# An antibody Fv against a Pseudomonas DUF465 protein

The target was the DUF465 domain-containing protein from Pseudomonas.

Target sequence: MPVKHDLLADLKLNKEELAQHRSKDPRLHQLLDQYDNVDKEVLAAESALAADGPLRTLKERRLKVKKQIVERLRGL

Starting Fv, with each chain numbered sequentially: VH: EVQLLESGGGLVQPGGSLRLSCAASGFTFRYFDMNWVRQAPGKGLEWVSSISSRGGSTYYADSVKGRFTISRDNSKNTLYLQMNSLRAEDTAVYYCAGENDDGVIDVWGQGTTVTVSS VL: DIQMTQSPSSLSASVGDRVTITCRSSQRISYFVNWYQQKPGKAPKLLIFVDFILESGVPSRFRGSGSETDFTLTISGLQPEDSATYYCQQYDDNSFTFGGGTKVEIK

The predicted pose of the binder on its target:
Amino acid sequence: MPVKHDLLADLKLNKEELAQHRSKDPRLHQLLDQYDNVDKEVLAAESALAADGPLRTLKERRLKVKKQIVERLRGL
Amino acid sequence: EVQLLESGGGLVQPGGSLRLSCAASGFTFRYFDMNWVRQAPGKGLEWVSSISSRGGSTYYADSVKGRFTISRDNSKNTLYLQMNSLRAEDTAVYYCAGENDDGVIDVWGQGTTVTVSS
Amino acid sequence: DIQMTQSPSSLSASVGDRVTITCRSSQRISYFVNWYQQKPGKAPKLLIFVDFILESGVPSRFRGSGSETDFTLTISGLQPEDSATYYCQQYDDNSFTFGGGTKVEIK
């Protein structure tokens, strides 16, 4: 199957590793919450067969949050 | 098994037309933005066109705007490329390609060859 | 428009060598750089996405790195099966741009 992106898989982290980063870094915690919220919006919009424009906007927002998480985890 | 199977390539004269098809299976086609990417003989990859998962938005490389039309039929799990006013520089292998949510092309077909020559 | 300049255009190296392929964008990119491997007569396949994340089944000898405008693909301990052409790719403004490709050959 083509992979629908899963954040843990994309980051190459297990749940314990992510939880450790999350507890040590309040900004990362906030970013992960933002990602979870926008990801829920994307999934809901896909299930509701939302129009392409609004769906694309949500997906782009999710991607920008993922970039911030990746940059934070790399210590940049 | 995930598959993208292109068809409709062939030999055509300059100014002619061809319609490419891509049959998708093994994944939920309507969730994926779809792309055509081409590769001229001995050259690199060139993005040609994209269509959003629901078909409402289409995008084209400048080199094909006004001549090529991308479309999809989600009930048939099929992607199309209508190519008009073909030129010699359109000669290439044309790949059907599936885009995930992150601007990443993670599913590729085997390609279909288009040859434009007199 | 963003241009992706990939270098070198080709290289020849021995099994076990470390090779580095670079990709430079003409502007700071909005998202990530991805890398594809294409063997002769085959379709491309995704190798690395989100700058450095390995696709499933890709060996750990492959590594992506870089930021802003300069991105690299490194193969540490080159193997015979790594003989291929490698492409970087970026996405911006609903369009895709590939680098010109780097052909890697084994001596």
């Amino acid at each position: 199957m083509p992979v629908k992106h899963d954040l843990l898989a994309d980051l190459k982290l297990n749940k314990e590793e992510l939880a450790q980063h999350r507890s040590k870094d309040p900004r990362l915690h906030q970013l992960l919450d933002q990602y979870d919220n926008v990801d829920k919006e994307v999934l809901a919009a896909e299930s509701a067969l939302a129009a392409d424009g609004p769906l694309r906007t949500l997906k782009e927002r999710r991607l920008k949050v993922k970039k911030q998480i990746v940059e934070r985890l790399r210590g940049l | 098994e995930v598959q993208l199977l292109e068809s409709g390539g062939g030999l055509v004269q300059p100014g002619g037309s061809l319609r490419l098809s891509c049959a998708a299976s093994g994944f939920t086609f309507r969730y994926f933005d779809m792309n055509w990417v081409r590769q001229a003989p001995g050259k690199g990859l060139e993005w040609v066109s994209s269509i959003s998962s629901r078909g409402g938005s289409t995008y084209y490389a400048d080199s094909v705007k006004g001549r090529f039309t991308i479309s999809r039929d989600n009930s048939k799990n099929t992607l199309y490329l209508q190519m008009n006013s073909l030129r010699a520089e359109d000669t290439a292998v044309y790949y059907c390609a599936g885009e995930n949510d992150d601007g990443v092309i993670d599913v590729w077909g085997q390609g279909t060859t288009v040859t434009v020559s007199s | 428009d963003i241009q992706m300049t990939q270098s070198p255009s080709s290289l020849s190296a021995s099994v076990g060598d470390r090779v580095t392929i670079t990709c430079r964008s003409s502007q700071r990119i909005s998202y990530f750089v991805n890398w594809y491997q294409q063997k002769p007569g085959k379709a491309p396949k995704l190798l690395i996405f989100v700058d450095f994340i390995l696709e499933s089944g890709v060996p750990s000898r492959f590594r992506g790195s870089g930021s802003e405008t300069d991105f690299t693909l490194t193969i540490s301990g080159l193997q015979p099966e790594d003989s291929a052409t490698y492409y970087c790719q970026q996405y911006d403004d609903n369009s895709f741009t590939f680098g010109g490709g780097t052909k890697v050959e084994i001596k």

All structures and changes in binding were predicted by computation, and none was confirmed by measurement.

## The light-chain loops and heavy-chain edge

The first candidate combined light S30G in CDR-L1 with light N94S in CDR-L3. S30 had no stable contact, and N94 grazed target R56. The prediction marked it as probably a worse binder, and the starting design remained the parent sequence. No reliable pose emerged, so contacts could not explain the result.

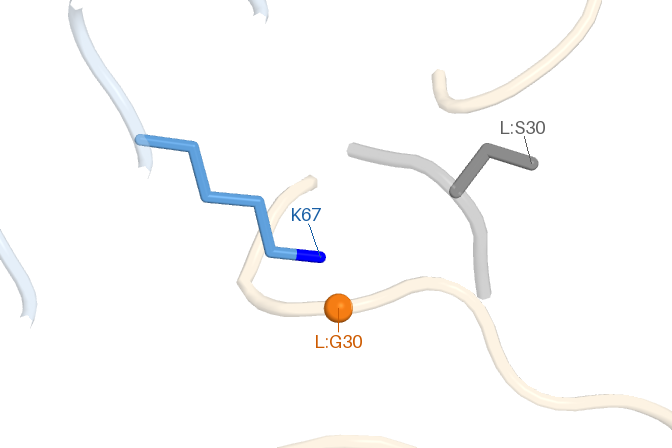
Light S30G near target K67, with the variant laid onto the earlier pose (old side chain gray, new orange, target residues blue). These views use one predicted model apiece and draw its polar contacts as dashes; some don't hold up in repeat predictions, and the text doesn't count them.

Light D51E and F52L altered CDR-L2, where D51 had no lasting partner and F52 lay against target V70 and R74. Modeling suggested that the binder gained affinity, and both mutations entered the parent sequence. E51 formed a salt bridge with target K67, while L52 nestled among target K67, V70, E71 and R74 and hydrogen-bonded to R74 through its backbone. Glutamate's extra reach and leucine's fit along the helix may both have helped.

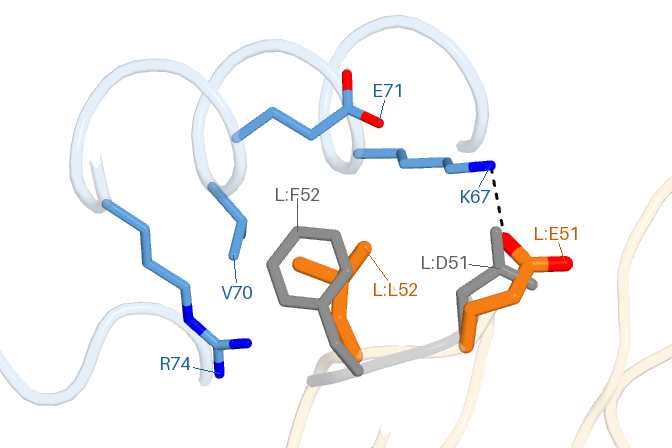
Light D51E and F52L with target K67, V70, E71 and R74, the old binder laid onto the new pose.

Heavy S53K replaced a CDR-H2 serine that brushed target D52 and L55, and light L52W enlarged the newly placed leucine. This candidate was predicted to underperform the parent sequence by a wide margin. K53 paired with target E46 but also approached the positive target K59, while W52 kept leucine's neighbors without its backbone hydrogen bond. Repulsion, bulk or both could have been responsible.

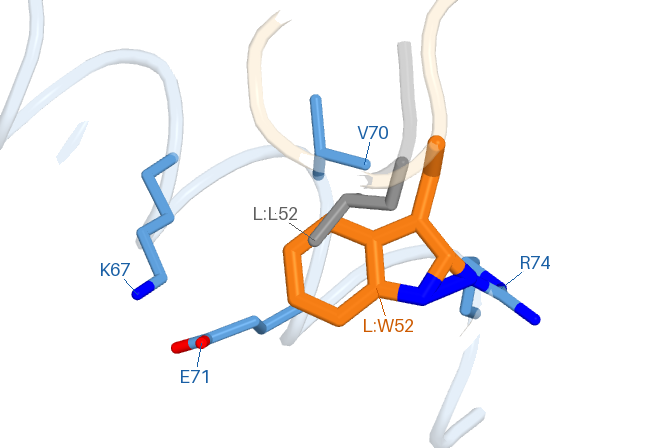
Light L52W with target K67, V70, E71 and R74.

Heavy G26S, in CDR-H1, changed a glycine that skimmed target M1 and P2. It had essentially no effect on predicted binding and was not retained. The serine found no stable partner, consistent with a peripheral position.

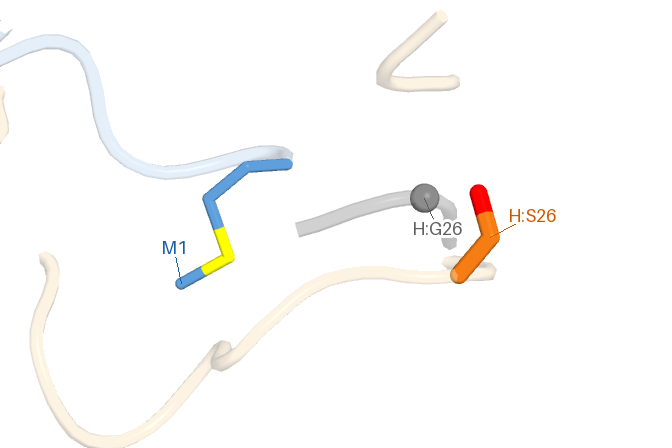
Heavy G26S near target M1.

Light I53Y replaced a CDR-L2 isoleucine resting on target D10, K66 and V70. In the calculations, it was a setback. Tyrosine touched target D10, L11 and V70 but left K66, and the pose shifted. The site appeared to suit a compact branched side chain better than a long aromatic one.

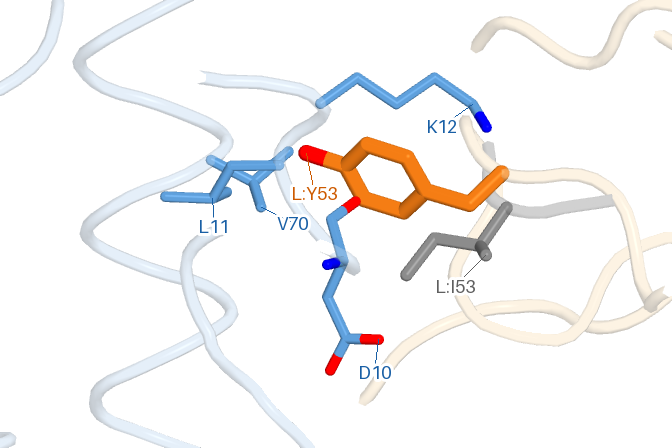
Light I53Y with target D10, L11, K12 and V70, the old binder laid onto the new pose.

Heavy S53A and light L52Y revisited the serine near target D52 and L55 and the leucine against target K67, V70, E71 and R74. Predicted affinity was maintained, and the parent sequence stood. A53 made no stable contact, while Y52 lost the backbone hydrogen bond but bonded to target E71 and reached target L76. An aromatic ring was thus tolerated here, at least in this pairing.

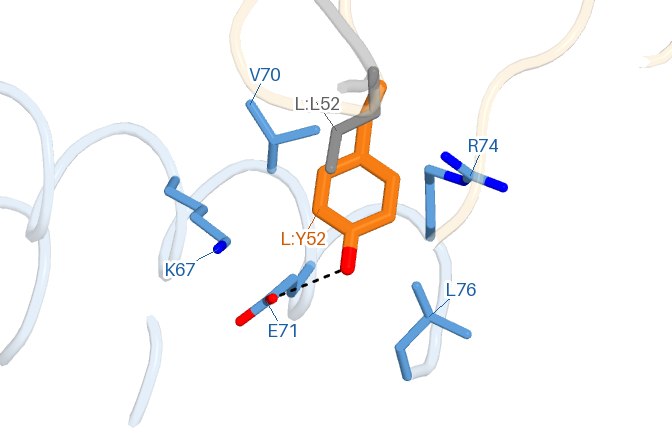
Light L52Y with target K67, V70, E71, R74 and L76.

## CDR-L3 and CDR-H3

Light N94Y replaced an asparagine that by now hydrogen-bonded to target R56. The model rated it as probably a better binder, and it joined the parent sequence. Tyrosine lay against R56 instead. An aromatic face suits arginine's flat, charged end, and this packing was plausibly worth more than an exposed hydrogen bond.

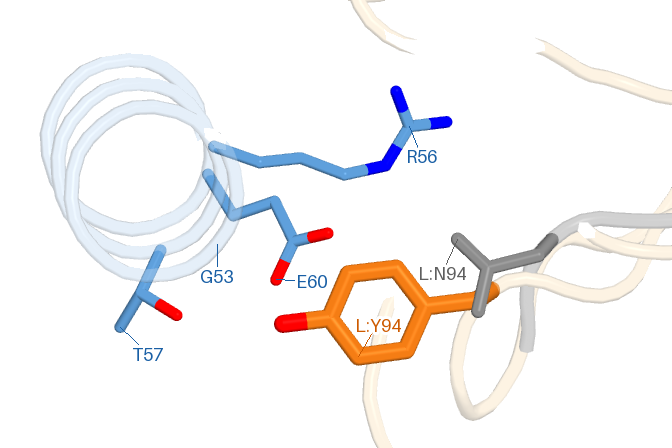
Light N94Y with target G53, R56, T57 and E60.

Heavy Y31R in CDR-H1 came with heavy D102V in CDR-H3. Y31 touched target M1, while D102 formed a salt bridge with target K66, rested on target L63 and lay near the like-charged target D10. Modeling suggested a loss of affinity, and the pair was set aside. R31 only grazed target E46, and V102 packed against target H5 and L63 but gave up the salt bridge, a possible cause.

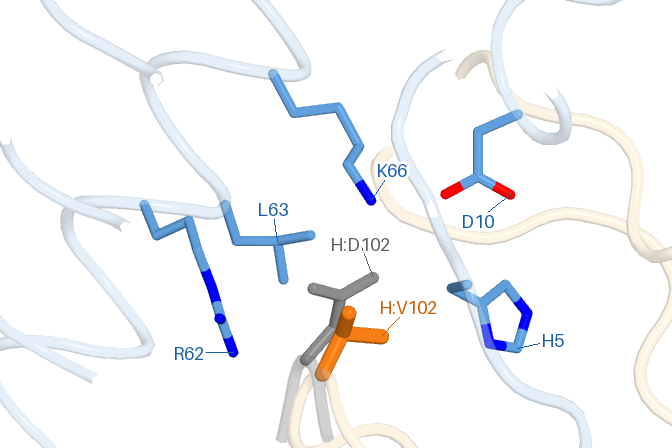
Heavy D102V with target H5, D10, R62, L63 and K66.

Heavy D102V was then assessed alone, removing the same partner of target K66. The candidate fell far below the parent sequence in predicted binding. Valine again touched target H5 and L63, so added packing and relief from target D10 apparently could not replace the charge pair. The milder loss in the preceding candidate hinted that heavy Y31R had offset some of the cost.

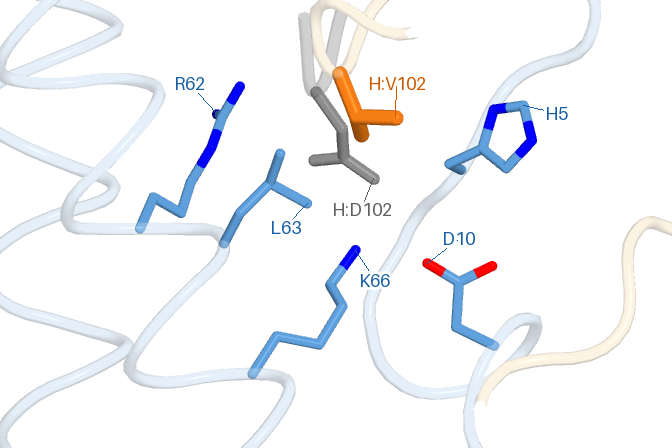
Heavy D102V alone, with target H5, D10, R62, L63 and K66.

Light F96Y added a hydroxyl to a CDR-L3 ring that had no stable target contact. Computed binding was about unchanged, and F96 stayed. Y96 hydrogen-bonded to target R56, but light Y94 no longer packed against that arginine, so one interaction may simply have replaced another.

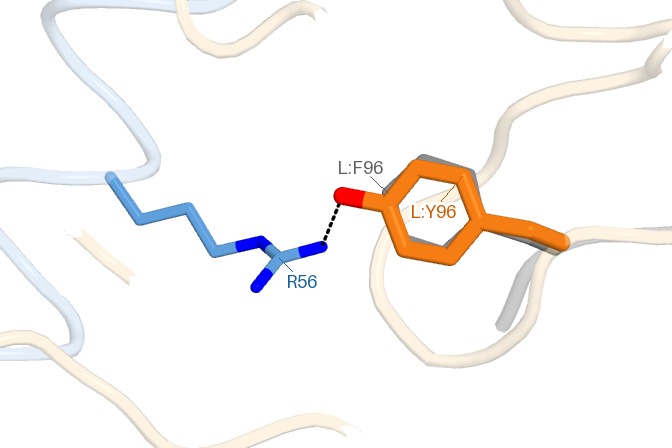
Light F96Y with target R56.

Light Y31Q and Y91E removed two rings, Y31 resting on target E60 and Y91 both packing against and hydrogen-bonding to target R56 and E60. The predicted change was neutral, and neither mutation was kept. Q31 scarcely reached E60 and E91 had no stable partner, although the backbone of light D93 bonded to R56. The contacts did not readily explain this tolerance.

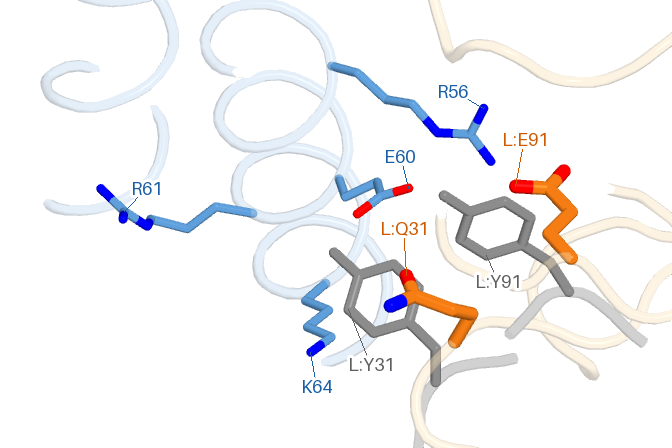
Light Y31Q and Y91E with target R56, E60, R61 and K64.

Heavy G56N changed a CDR-H2 glycine whose backbone bonded to target D52, and heavy D102E lengthened the acid paired with target K66. Predicted affinity held level, leaving the parent sequence as it was. N56 only brushed D52, while E102 preserved the salt bridge and the contact with target L63 and added a hydrogen bond to target H5. Negative charge seemed to matter more at heavy 102 than exact length.

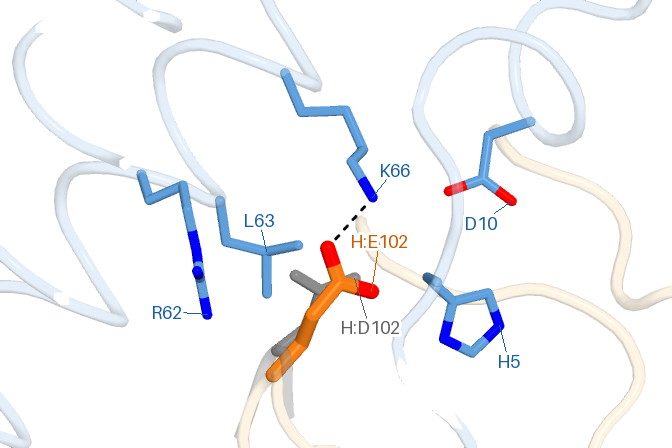
Heavy D102E with target H5, D10, R62, L63 and K66.

## The first and second loops of each chain

Light Y31P put proline in place of the CDR-L1 tyrosine on target E60. It was predicted to be a worse binder. The pose shifted, bringing P31 against target K67 and V70 and separating heavy D33 from target R56 and heavy S52 from target D52. Since glutamine had been tolerated here alongside light Y91E, proline's backbone constraint was a likelier cause than loss of the ring.

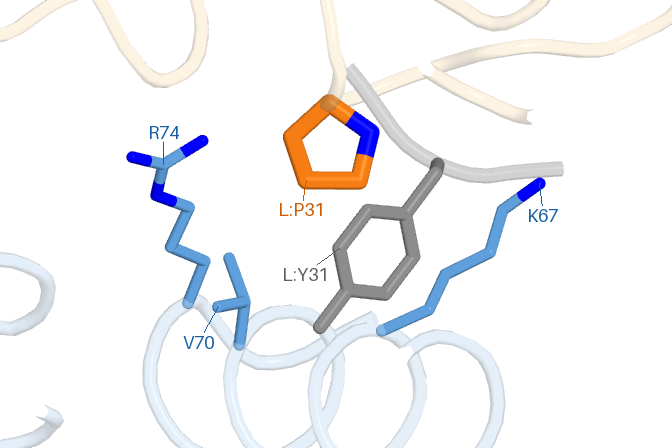
Light Y31P with target K67, V70 and R74, the old binder laid onto the new pose.

Heavy Y31R and D33S altered CDR-H1, where Y31 touched target M1 and D33 formed a salt bridge with target R56. Modeling indicated a gain in affinity, and both were carried into the parent sequence. R31 had no stable contact and S33 only grazed R56. Elsewhere, heavy R54 gained a hydrogen bond to the backbone of target L49, light L54 gained a backbone bond to target K12, and heavy G56 lost its bond to target D52. Any benefit was probably indirect and could not be assigned to either mutation.

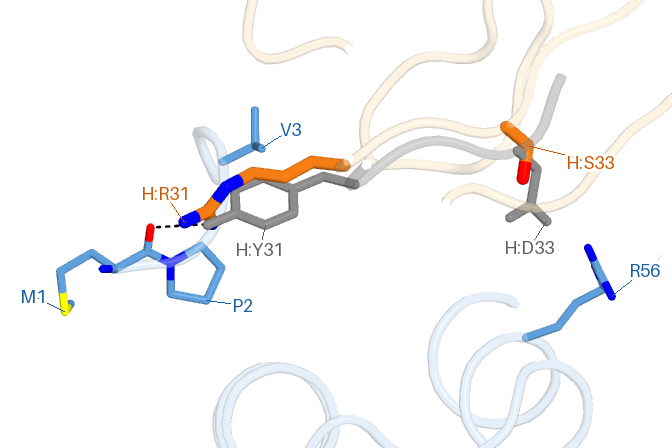
Heavy Y31R and D33S with target M1, P2, V3 and R56.

Heavy R54G and light E51G stripped away two side chains. R54 lay on target L49 and bonded to the backbone of L49 and A50, while E51 paired with target K67. The candidate underperformed the parent sequence in the model. Neither glycine held a stable contact, so the loss of either polar anchor, or looser loops, could have accounted for it.

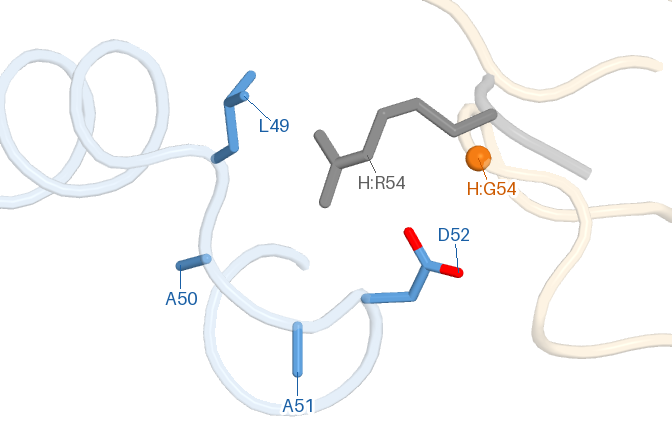
Heavy R54G with target L49, A50, A51 and D52.

## Heavy position 102 and other contact residues

Heavy F32R replaced the CDR-H1 ring on target V3, and heavy D102G removed the acid at target K66 and L63. Together they greatly weakened predicted binding. No pose was dependable, leaving the cause uncertain, though the result agreed with the earlier cost of losing that charge.

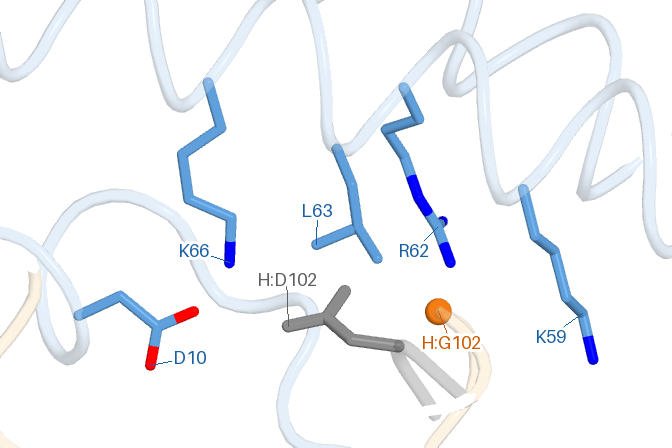
Heavy D102G with target D10, K59, R62, L63 and K66.

Heavy D102N neutralized the partner of target K66, while light Y91N removed the ring engaging target R56 and E60. The prediction was a large setback. N102 still touched target L63 but offered K66 only a hydrogen bond, and N91 had no stable contact. Because light Y91 had been replaced before without evident cost, the missing charge was the stronger suspect, though it was not isolated here.

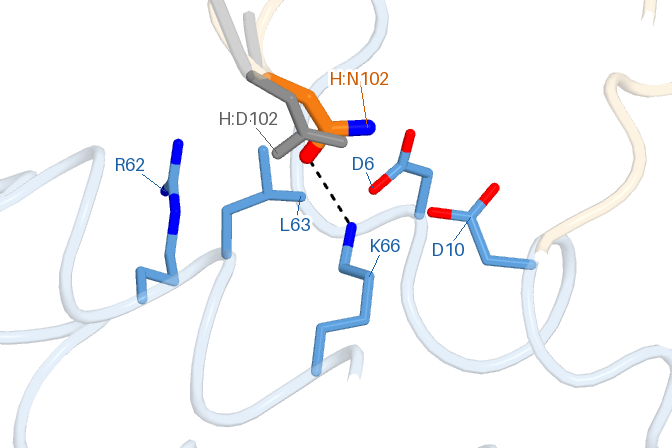
Heavy D102N with target D6, D10, R62, L63 and K66.

## The interface as a whole

The best design carried heavy Y31R and D33S with light D51E, F52L and N94Y. It was predicted to bind far better than the start, with a confidently modeled interface.

Final sequence: VH: EVQLLESGGGLVQPGGSLRLSCAASGFTFRRFSMNWVRQAPGKGLEWVSSISSRGGSTYYADSVKGRFTISRDNSKNTLYLQMNSLRAEDTAVYYCAGENDDGVIDVWGQGTTVTVSS VL: DIQMTQSPSSLSASVGDRVTITCRSSQRISYFVNWYQQKPGKAPKLLIFVELILESGVPSRFRGSGSETDFTLTISGLQPEDSATYYCQQYDDYSFTFGGGTKVEIK

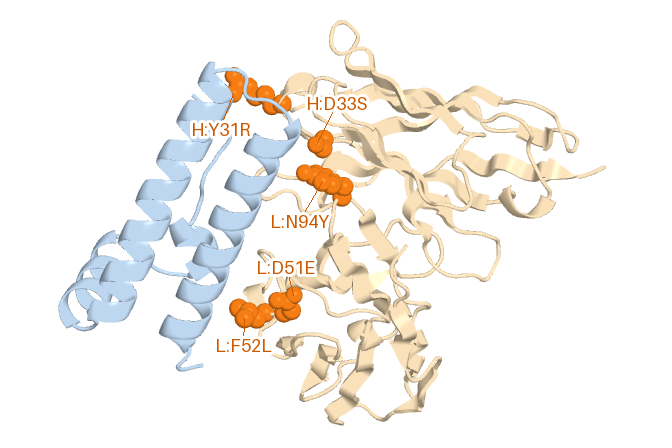
The final complex, with the target pale blue, the binder pale orange and side chains that differ from the start as orange spheres.

The predictions favored acids facing the basic residues of the target's last helix: aspartate or glutamate at heavy 102 for K66, and glutamate at light 51 for K67. Heavy D101, never varied, paired with target R62. Nonpolar packing accompanied these charges, with light F32, F49 and V50 on target L63, and light L52 and I53 on target V70. At target R56, an aromatic ring at light 94 was favored, while the salt bridge from heavy 33 was dispensable alongside heavy R31. Heavy S52, R54 and S57 supplied hydrogen bonds to the target's L49 to D52 stretch.

The predictions argued most consistently against losing the negative charge at heavy 102. They also disfavored tyrosine at light 53 and proline at light 31, and the pairings of heavy K53 with light W52, heavy G54 with light G51, and light G30 with light S94.